# Nanobody mutations at the interface with a Eubacteriales LytR/AlgR family transcriptional regulator

Target, the LytR/AlgR family regulator: MKLICREGDVNLTKDNFVYAESELHYVSIWVLENDALQKYSLRITLDGLEKQITVSDIWRIHKSFLVNATYVKAIRRYGVNLTTGNILSVSRAKYNAIQQKYTEYNRKICK

Starting nanobody binder, numbered sequentially like the target: QVQLQESGGGLVQPGGSLRLSCAASGTLSRLPRMGWYRQAPGKERELVASIFGGRFITYAESVEGRFTISRDNVKNTLYLQMNSLKPEDTAMYYCRDGKGGSWGQGTQVTVSS

Predicted structure:
Amino acid sequence: MKLICREGDVNLTKDNFVYAESELHYVSIWVLENDALQKYSLRITLDGLEKQITVSDIWRIHKSFLVNATYVKAIRRYGVNLTTGNILSVSRAKYNAIQQKYTEYNRKICK
Amino acid sequence: QVQLQESGGGLVQPGGSLRLSCAASGTLSRLPRMGWYRQAPGKERELVASIFGGRFITYAESVEGRFTISRDNVKNTLYLQMNSLKPEDTAMYYCRDGKGGSWGQGTQVTVSS
């Protein structure tokens, strides 16, 4: 999936997309390239980005965050720990649903 | 096509250590995601540890701090170092790329109480 960003073009895949964060007028997308995280910015809403990303393992955990399930390390009451060391807020209302998605995701990758 | 072979399992006492090996027939460094999985009798298979590239690692909560996943691209081998083993770690252990494929026969780990 190709995105045209401030820093240049990026081709998002199921494996290289780590998370996205909404800011005031931009969305920041964190992408794994050559074993390093790279930031790409675009003038889009997080809702708009969510609709463009068609892979089933991208979760909206907060009004401000989309996350790739592959990089989830742990789900805690008010935060999702990533393998990158980031802790992203999870909405209180979404916590139980995200726990269920994580359980189903882990079962799916084992089939 | 990369074929994977598990080894290194065995019988150990609680608190003991084992190192599992996953030998690859192809170039392991070209597989973006690799993982170790386990299946205890009567339970569903679960992810134990995953590594993406050379540095992005996930562990199951039940093994974090005790198990270490690593890969050696020179030897074309994925490892799982298992320390402080518990009876609950008793299972058949499998390695696999993160995109799927056939499961191997696995290697049995038995921790006697």
């Amino acid at each position: 999936m190709k995105l045209i960003c401030r820093e240049g073009d990026v081709n998002l895949t199921k494996d290289n997309f780590v998370y996205a964060e909404s800011e005031l007028h931009y969305v920041s997308i964190w992408v794994l390239e050559n074993d390093a995280l790279q930031k790409y910015s675009l003038r889009i809403t997080l809702d708009g980005l969510e609709k463009q990303i068609t892979v089933s393992d991208i979760w909206r955990i907060h009004k401000s965050f989309l996350v790739n399930a592959t990089y989830v390390k742990a789900i805690r009451r008010y935060g999702v720990n990533l393998t990158t060391g980031n802790i992203l807020s999870v909405s209180r209302a979404k916590y139980n649903a995200i726990q269920q998605k994580y359980t189903e995701y882990n079962r799916k990758i084992c089939k | 096509q990369v074929q994977l072979q598990e080894s290194g399992g065995g019988l150990v006492q609680p608190g003991g250590s084992l190192r599992l090996s996953c030998a690859a027939s192809g170039t392991l460094s070209r597989l973006p995601r690799m993982g170790w999985y386990r299946q205890a009798p009567g339970k569903e298979r679960e992810l134990v540890a995953s590594i993406f590239g050379g540095r992005f690692i996930t562990y199951a909560e039940s093994v974090e701090g005790r198990f270490t996943i690593s890969r050696d691209n020179v030897k074309n081998t994925l490892y799982l170092q298992m320390n402080s083993l518990k009876p609950e770690d008793t299972a058949m252990y499998y390695c696999r790329d993160g995109k799927g494929g056939s499961w191997g026969q696995g290697t049995q780990v038995t921790v006697s109480s």

All structures and binding effects described here were predicted by computation, and none was measured experimentally.

## CDR2 and its neighbouring loops

When the binder carried F52I, its complex with the target was predicted to form more readily. The starting design had no reliably modelled binding position, whereas I52, in CDR2, rested against target Y71. A compact, branched hydrophobic side chain may have fitted beside this helix residue more easily than a phenyl ring. This candidate became the baseline.

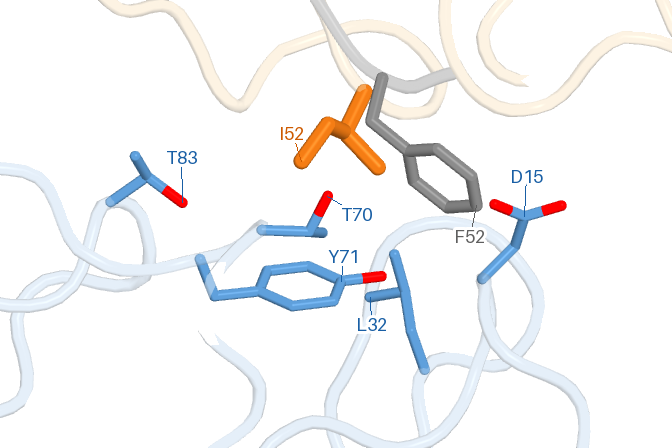
F52I near target D15, L32, T70, Y71 and T83, with the old side chain in gray, the new one in orange and target residues in blue. Throughout, dashed lines are the polar contacts of just the one model drawn; the text follows the consensus of the predictions, so the two can differ.

The next candidate combined G54S and R55K in CDR2 with K99S in CDR3, and it improved predicted binding. Binder S54 kept the glycine's backbone hydrogen bond to target D35 and added another through its hydroxyl. K55 lay against D35 as the arginine had, while S99 grazed target D15 as well as K14. The added bond may have helped, as may the removal of a positive charge near K14, but the effects were not separated. All three mutations were carried forward.

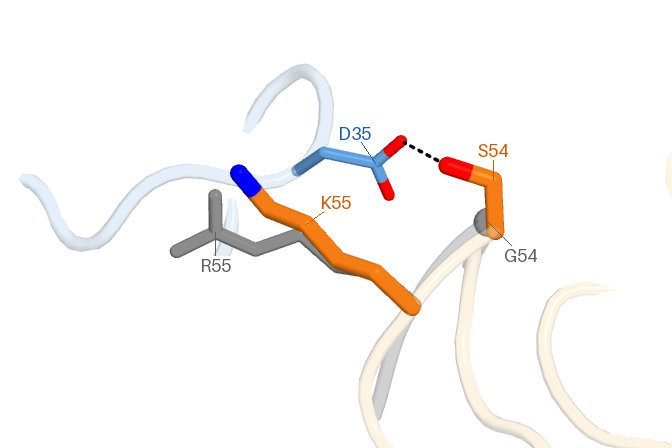
G54S and R55K beside target D35.

Together, R33G, G53V and R96H appeared to compromise binding severely in the predictions. In the baseline, R33 of CDR1 formed a salt bridge with target D15 and both touched and hydrogen-bonded to T70. Binder G53 brushed target D35, and binder R96 bonded to the backbone of target I109. The candidate could not be placed reliably, perhaps because it lost long polar side chains or crowded a glycine position, and it was discarded.

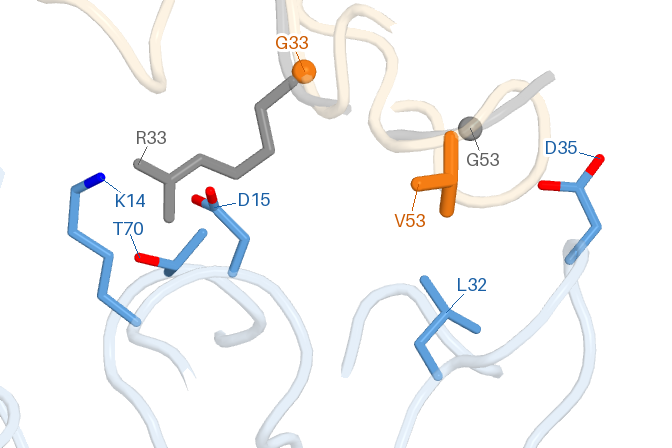
R33G and G53V laid onto the earlier design's pose, with target K14, D15, L32, D35 and T70.

Compared with the baseline, R33V with I57L produced looser predicted binding. Binder V33 still touched target T70, but valine could supply neither the hydrogen bond to it nor the salt bridge with D15. Binder residue 57 made no lasting contact in either form, so the lost polar interactions were the likelier cause. Neither mutation was kept.

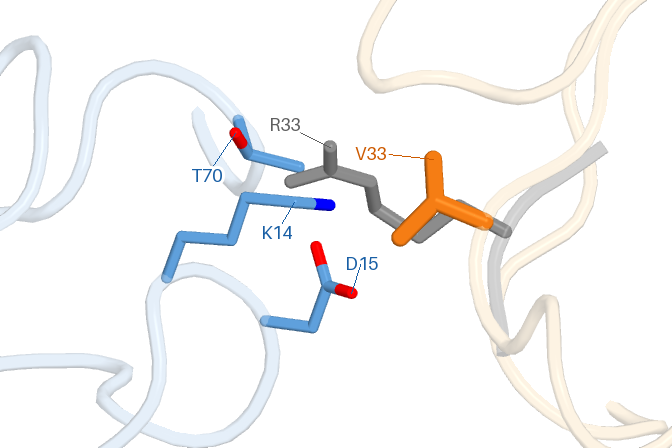
R33V with target K14, D15 and T70.

With T58S, computed affinity roughly matched the baseline. Both residues only skimmed target K73 and T83, suggesting that the threonine methyl contributed little. Binder K55 gained a hydrogen bond to the backbone of target D35 without evident benefit, and the baseline stood.

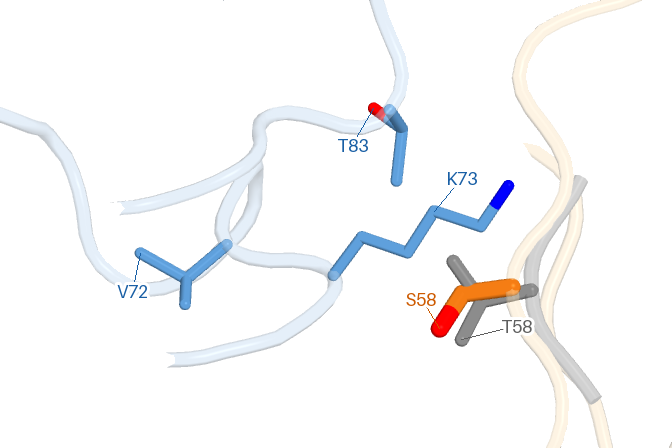
T58S with target V72, K73 and T83.

For the candidate carrying S54A, F56R and S99Y, predicted affinity fell sharply. Binder F56 had nestled against target L32, D35, T83 and T84, and arginine replaced its flat hydrophobic ring with a flexible, charged chain. Binder A54 lacked the hydroxyl that had bonded to target D35, and Y99 added bulk where serine had lightly met target K14 and D15. No dependable complex emerged to distinguish these causes, and the set was dropped.

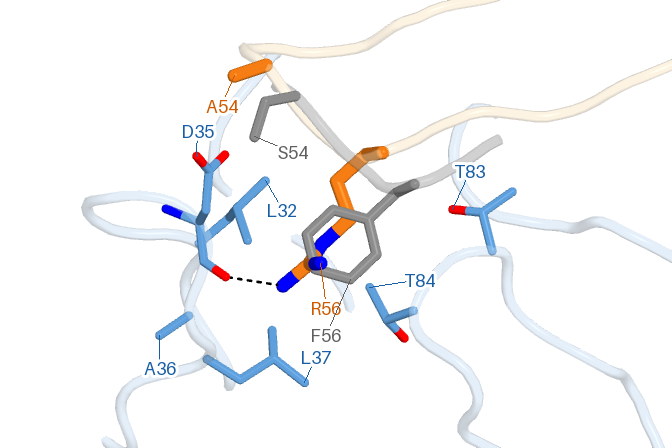
F56R and S54A with target L32, D35, A36, L37, T83 and T84.

## CDR1 and the adjoining CDR2 and CDR3 surfaces

When the binder received S29A, R33K and S99N, the complex was expected to form about as readily as before. Binder K33 lost the salt bridge with target D15 but hydrogen-bonded to T70 and Y105. Binder N99 reached further than serine, lying against target K14 and bonding to D15, while residue 29 stayed out of steady contact. Gains and losses may have balanced, and the baseline was retained.

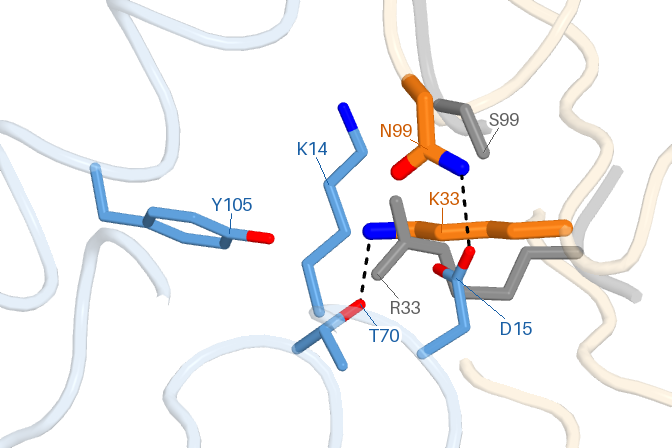
R33K and S99N with target K14, D15, T70 and Y105.

Another combination, R33H, G53K and F56H, greatly weakened predicted binding and gave no trustworthy binding position. Histidine was shorter than the arginine that had reached target D15 and T70, and more polar than the phenylalanine beside target L32. Lysine introduced a long chain where glycine had just met target D35. Any of these could have been responsible, and none was kept.

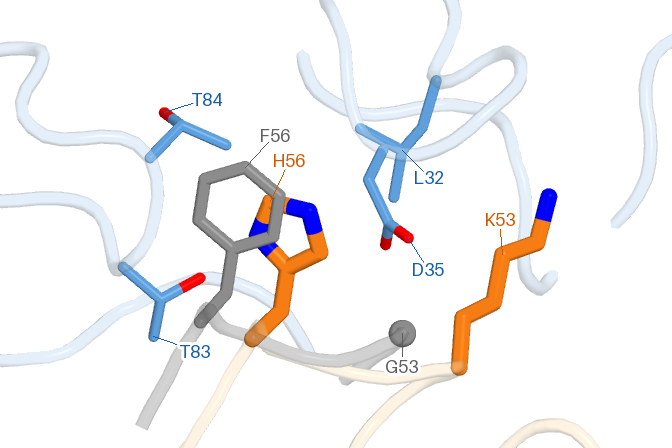
F56H and G53K with target L32, D35, T83 and T84.

In the modelling, I57T with T58N appeared to boost binding. Binder residue 57, previously without a stable contact, now brushed target K73 and T83, and N58 settled against both more fully than threonine had. These polar side chains plausibly suited a surface of lysine and threonine, although their separate contributions were unknown. The pair entered the baseline.

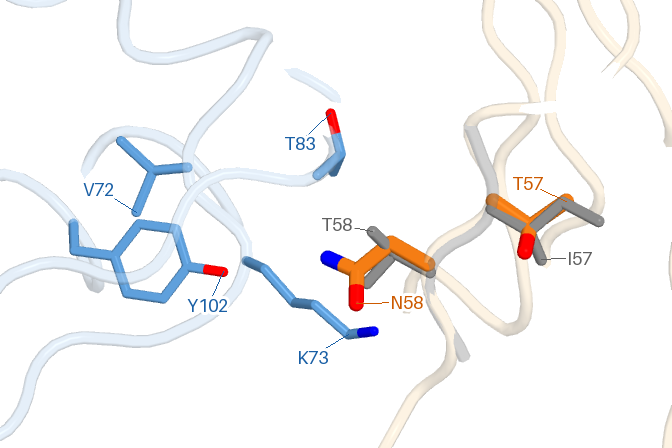
T58N and I57T with target V72, K73, T83 and Y102.

Relative to this baseline, L31I produced essentially equivalent predicted binding. Neither isomer at this CDR1 position maintained contact with the target, consistent with the lack of effect. The mutation was not adopted on its own.

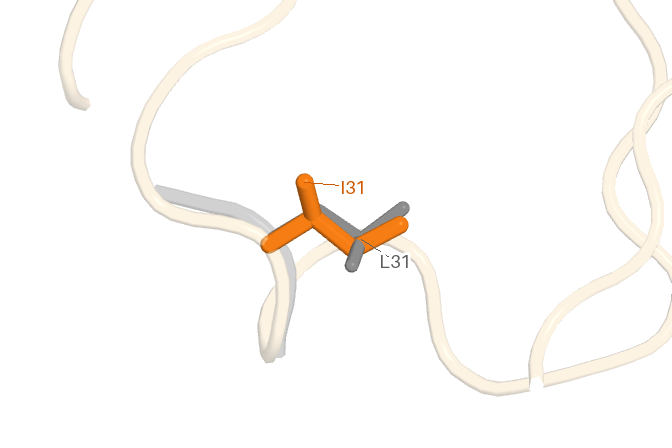
L31I, with no target residue close enough to be drawn.

With L31I, R33K and G98D together, computed affinity increased. In the baseline, binder R33 paired with target D15 and touched T70, but also lay near the like-charged K14. K33 instead hydrogen-bonded to the side chain and backbone of T70. Neither I31 nor D98 touched the target consistently. Elsewhere, binder S99 gained bonds to target K14 and D15, and framework R45 bonded to the backbone of target C110, while binder R96 lost a bond to the backbone of target K111.

Relief of repulsion may have contributed, but R33K had also been part of a neutral candidate and could not be credited alone. All three mutations were carried forward.

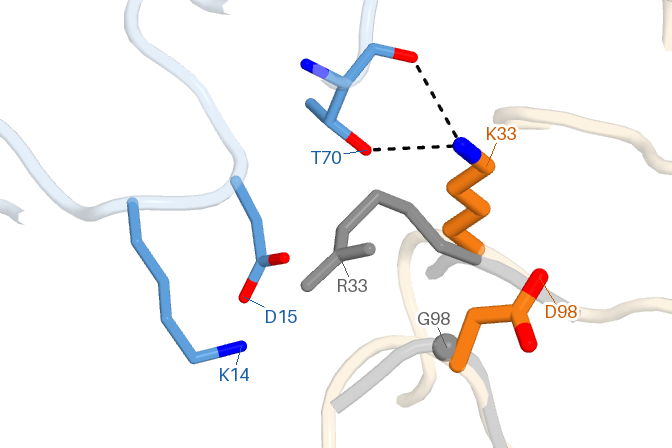
R33K and G98D with target K14, D15 and T70.

For the P32H candidate, predicted affinity stayed about level. Histidine preserved the proline's contact with target D15 and added hydrogen bonds to the D15 backbone and to Y71, while binder Y37 came against target I109. The richer contacts did not account for the unchanged outcome, and proline was retained.

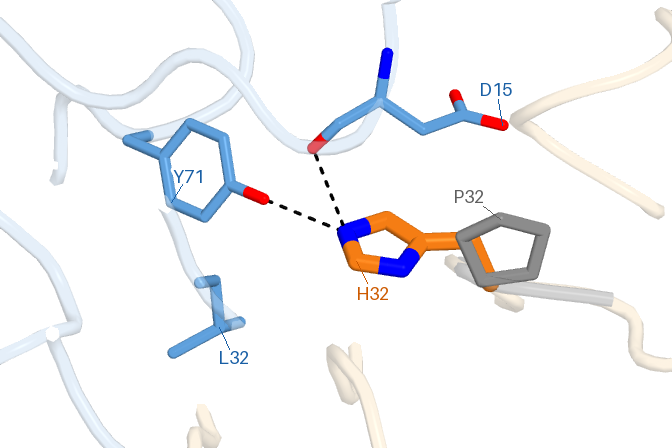
P32H with target D15, L32 and Y71.

## CDR2 and CDR3 along the target loops and C-terminal helix

When the binder underwent I52R and R96D, the complex was predicted to form far less readily. Binder R52 still touched target Y71, and also reached L32, hydrogen-bonded to T70 and the D15 backbone, and formed a salt bridge with D15. Binder D96, however, lost the bond to the backbone of target I109, which an aspartate side chain could not donate.

The wider interface shifted too. Binder R45, F56 and S99 lost contacts with target C110, T83 and K14, respectively, and binder D98 approached the like-charged target D15. These changes apparently outweighed the gains, including a salt bridge from binder E44 to target R107. The candidate was set aside.

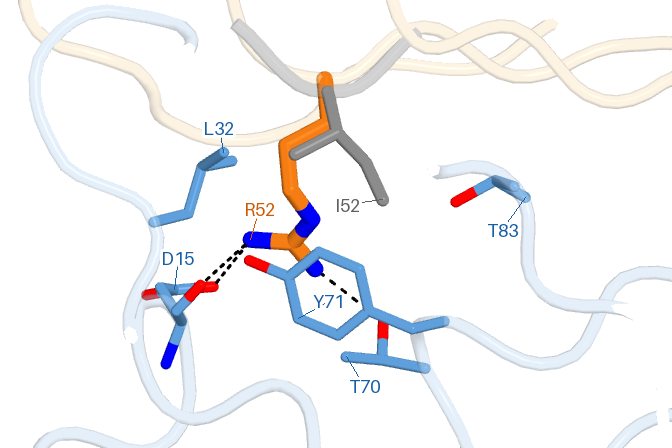
I52R with target D15, L32, T70, Y71 and T83.

The combination of S54N, N58S and S99F was highly detrimental to predicted binding and left the complex poorly defined. It altered the binder serine bonded to target D35, shortened the residue against target K73, and placed a nonpolar ring where S99 had bonded to target K14 and D15. Together with the earlier candidate containing S99Y, this suggested, without isolating the effect, that aromatic residues fitted poorly at 99. The baseline was unchanged.

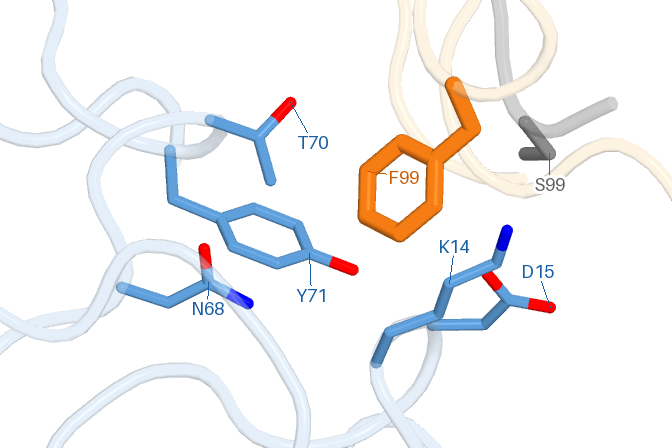
S99F with target K14, D15, N68, T70 and Y71.

According to the calculations, P32L, F56Y and S99N together impaired binding severely. Yet binder L32 still touched target D15, Y56 kept the phenylalanine's partners and added a bond to the backbone of target D35, and N99 preserved the bonds to target K14 and D15. The contacts did not explain the loss. S99N had been tolerated in another combination, which cast more suspicion on the other two mutations. None was kept.

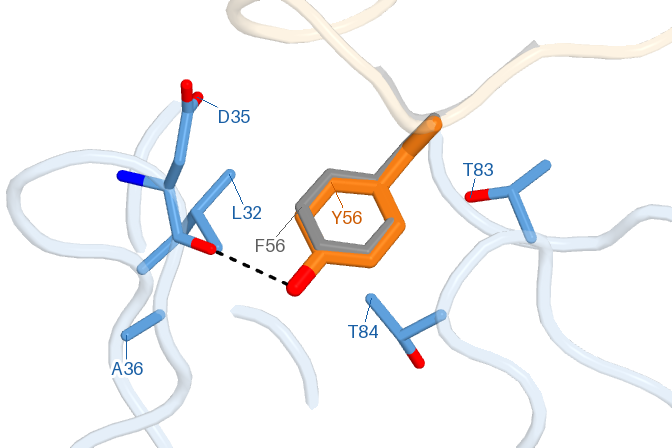
F56Y with target L32, D35, A36, T83 and T84.

Against the baseline, G53A with S54T gave looser predicted binding. Binder A53 still grazed target D35, and T54 retained the serine's hydrogen bonds to it, so no lost contact accounted for the decline. The added methyl groups may have constrained the CDR2 loop, and the pair was discarded.

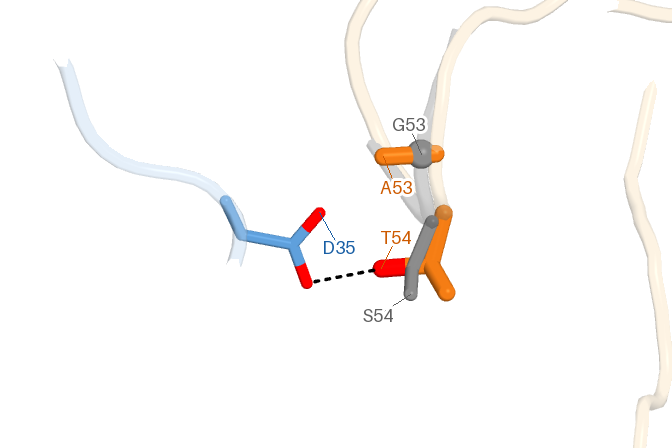
S54T and G53A beside target D35.

With R96K alone, computed affinity increased. Lysine preserved the hydrogen bond to the backbone of target I109, and framework Y37 of the binder gained contact with I109. The slimmer cation may have let the target helix sit closer to the framework. This candidate became the baseline.

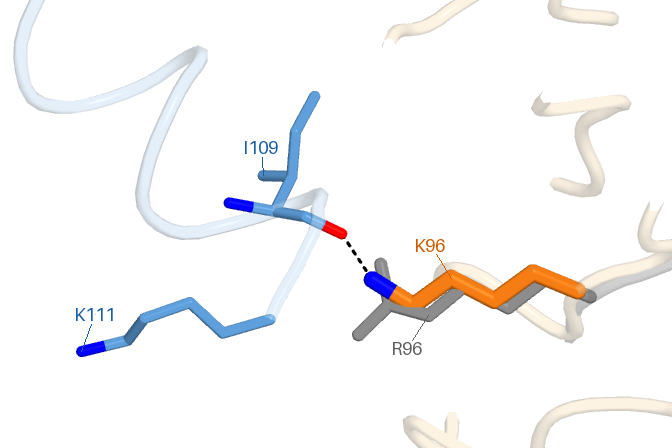
R96K with target I109 and K111.

For the S54K candidate, predicted affinity remained about level. Binder K54 kept the backbone hydrogen bond to target D35 but lost the side-chain bond, indicating that the serine hydroxyl was dispensable in this setting. The baseline was retained.

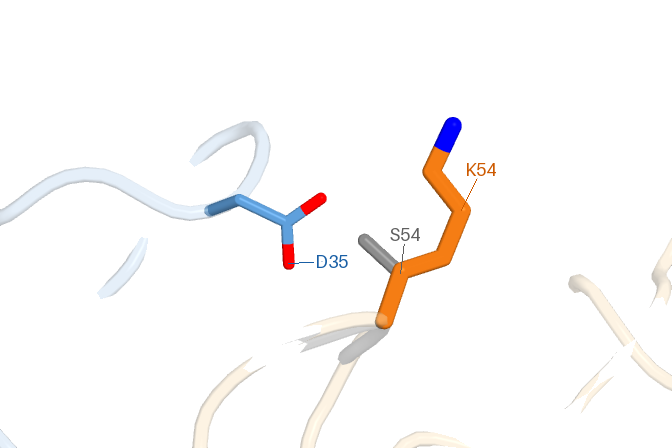
S54K beside target D35.

## The assembled interface

The best design overall was the baseline established by R96K. It was predicted to bind far better than the starting nanobody, through a confidently modelled interface, and carried L31I, R33K, F52I, G54S, R55K, I57T, T58N, R96K, G98D and K99S.

Final sequence: QVQLQESGGGLVQPGGSLRLSCAASGTLSRIPKMGWYRQAPGKERELVASIIGSKFTNYAESVEGRFTISRDNVKNTLYLQMNSLKPEDTAMYYCKDDSGGSWGQGTQVTVSS

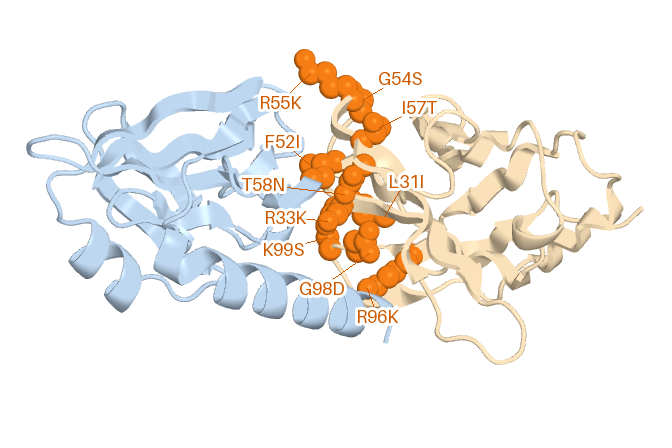
The whole final complex, with the target in pale blue, the binder in pale orange and side chains that differ from the start as orange spheres.

In CDR2, the predictions favored a compact hydrophobic I52 against target Y71 and F56 against target L32, D35, T83 and T84. Target D35 was also held by binder S54 and K55, with the backbone bond from 54 apparently mattering more than its hydroxyl. Polar T57 and N58 were favored as a pair near target K73.

In CDR1 and CDR3, they favored long, positively charged hydrogen-bond donors: K33 toward target T70 and K96 toward the backbone of target I109. A small polar residue at binder 99 suited target K14 and D15, with binder P32 resting alongside D15. The binder's framework residues Y37, R45 and W103 completed the interface along target I109, C110 and K111.

The predictions disfavored candidates that replaced binder G53 or F56, placed glycine, valine or histidine at 33, removed the positive charge at 96, combined that loss with arginine at 52, or put an aromatic ring at 99. These cautions all came from combined mutations and were less certain than the isolated gains from F52I and R96K. Additional hydrogen bonds and salt bridges did not by themselves ensure better predicted binding.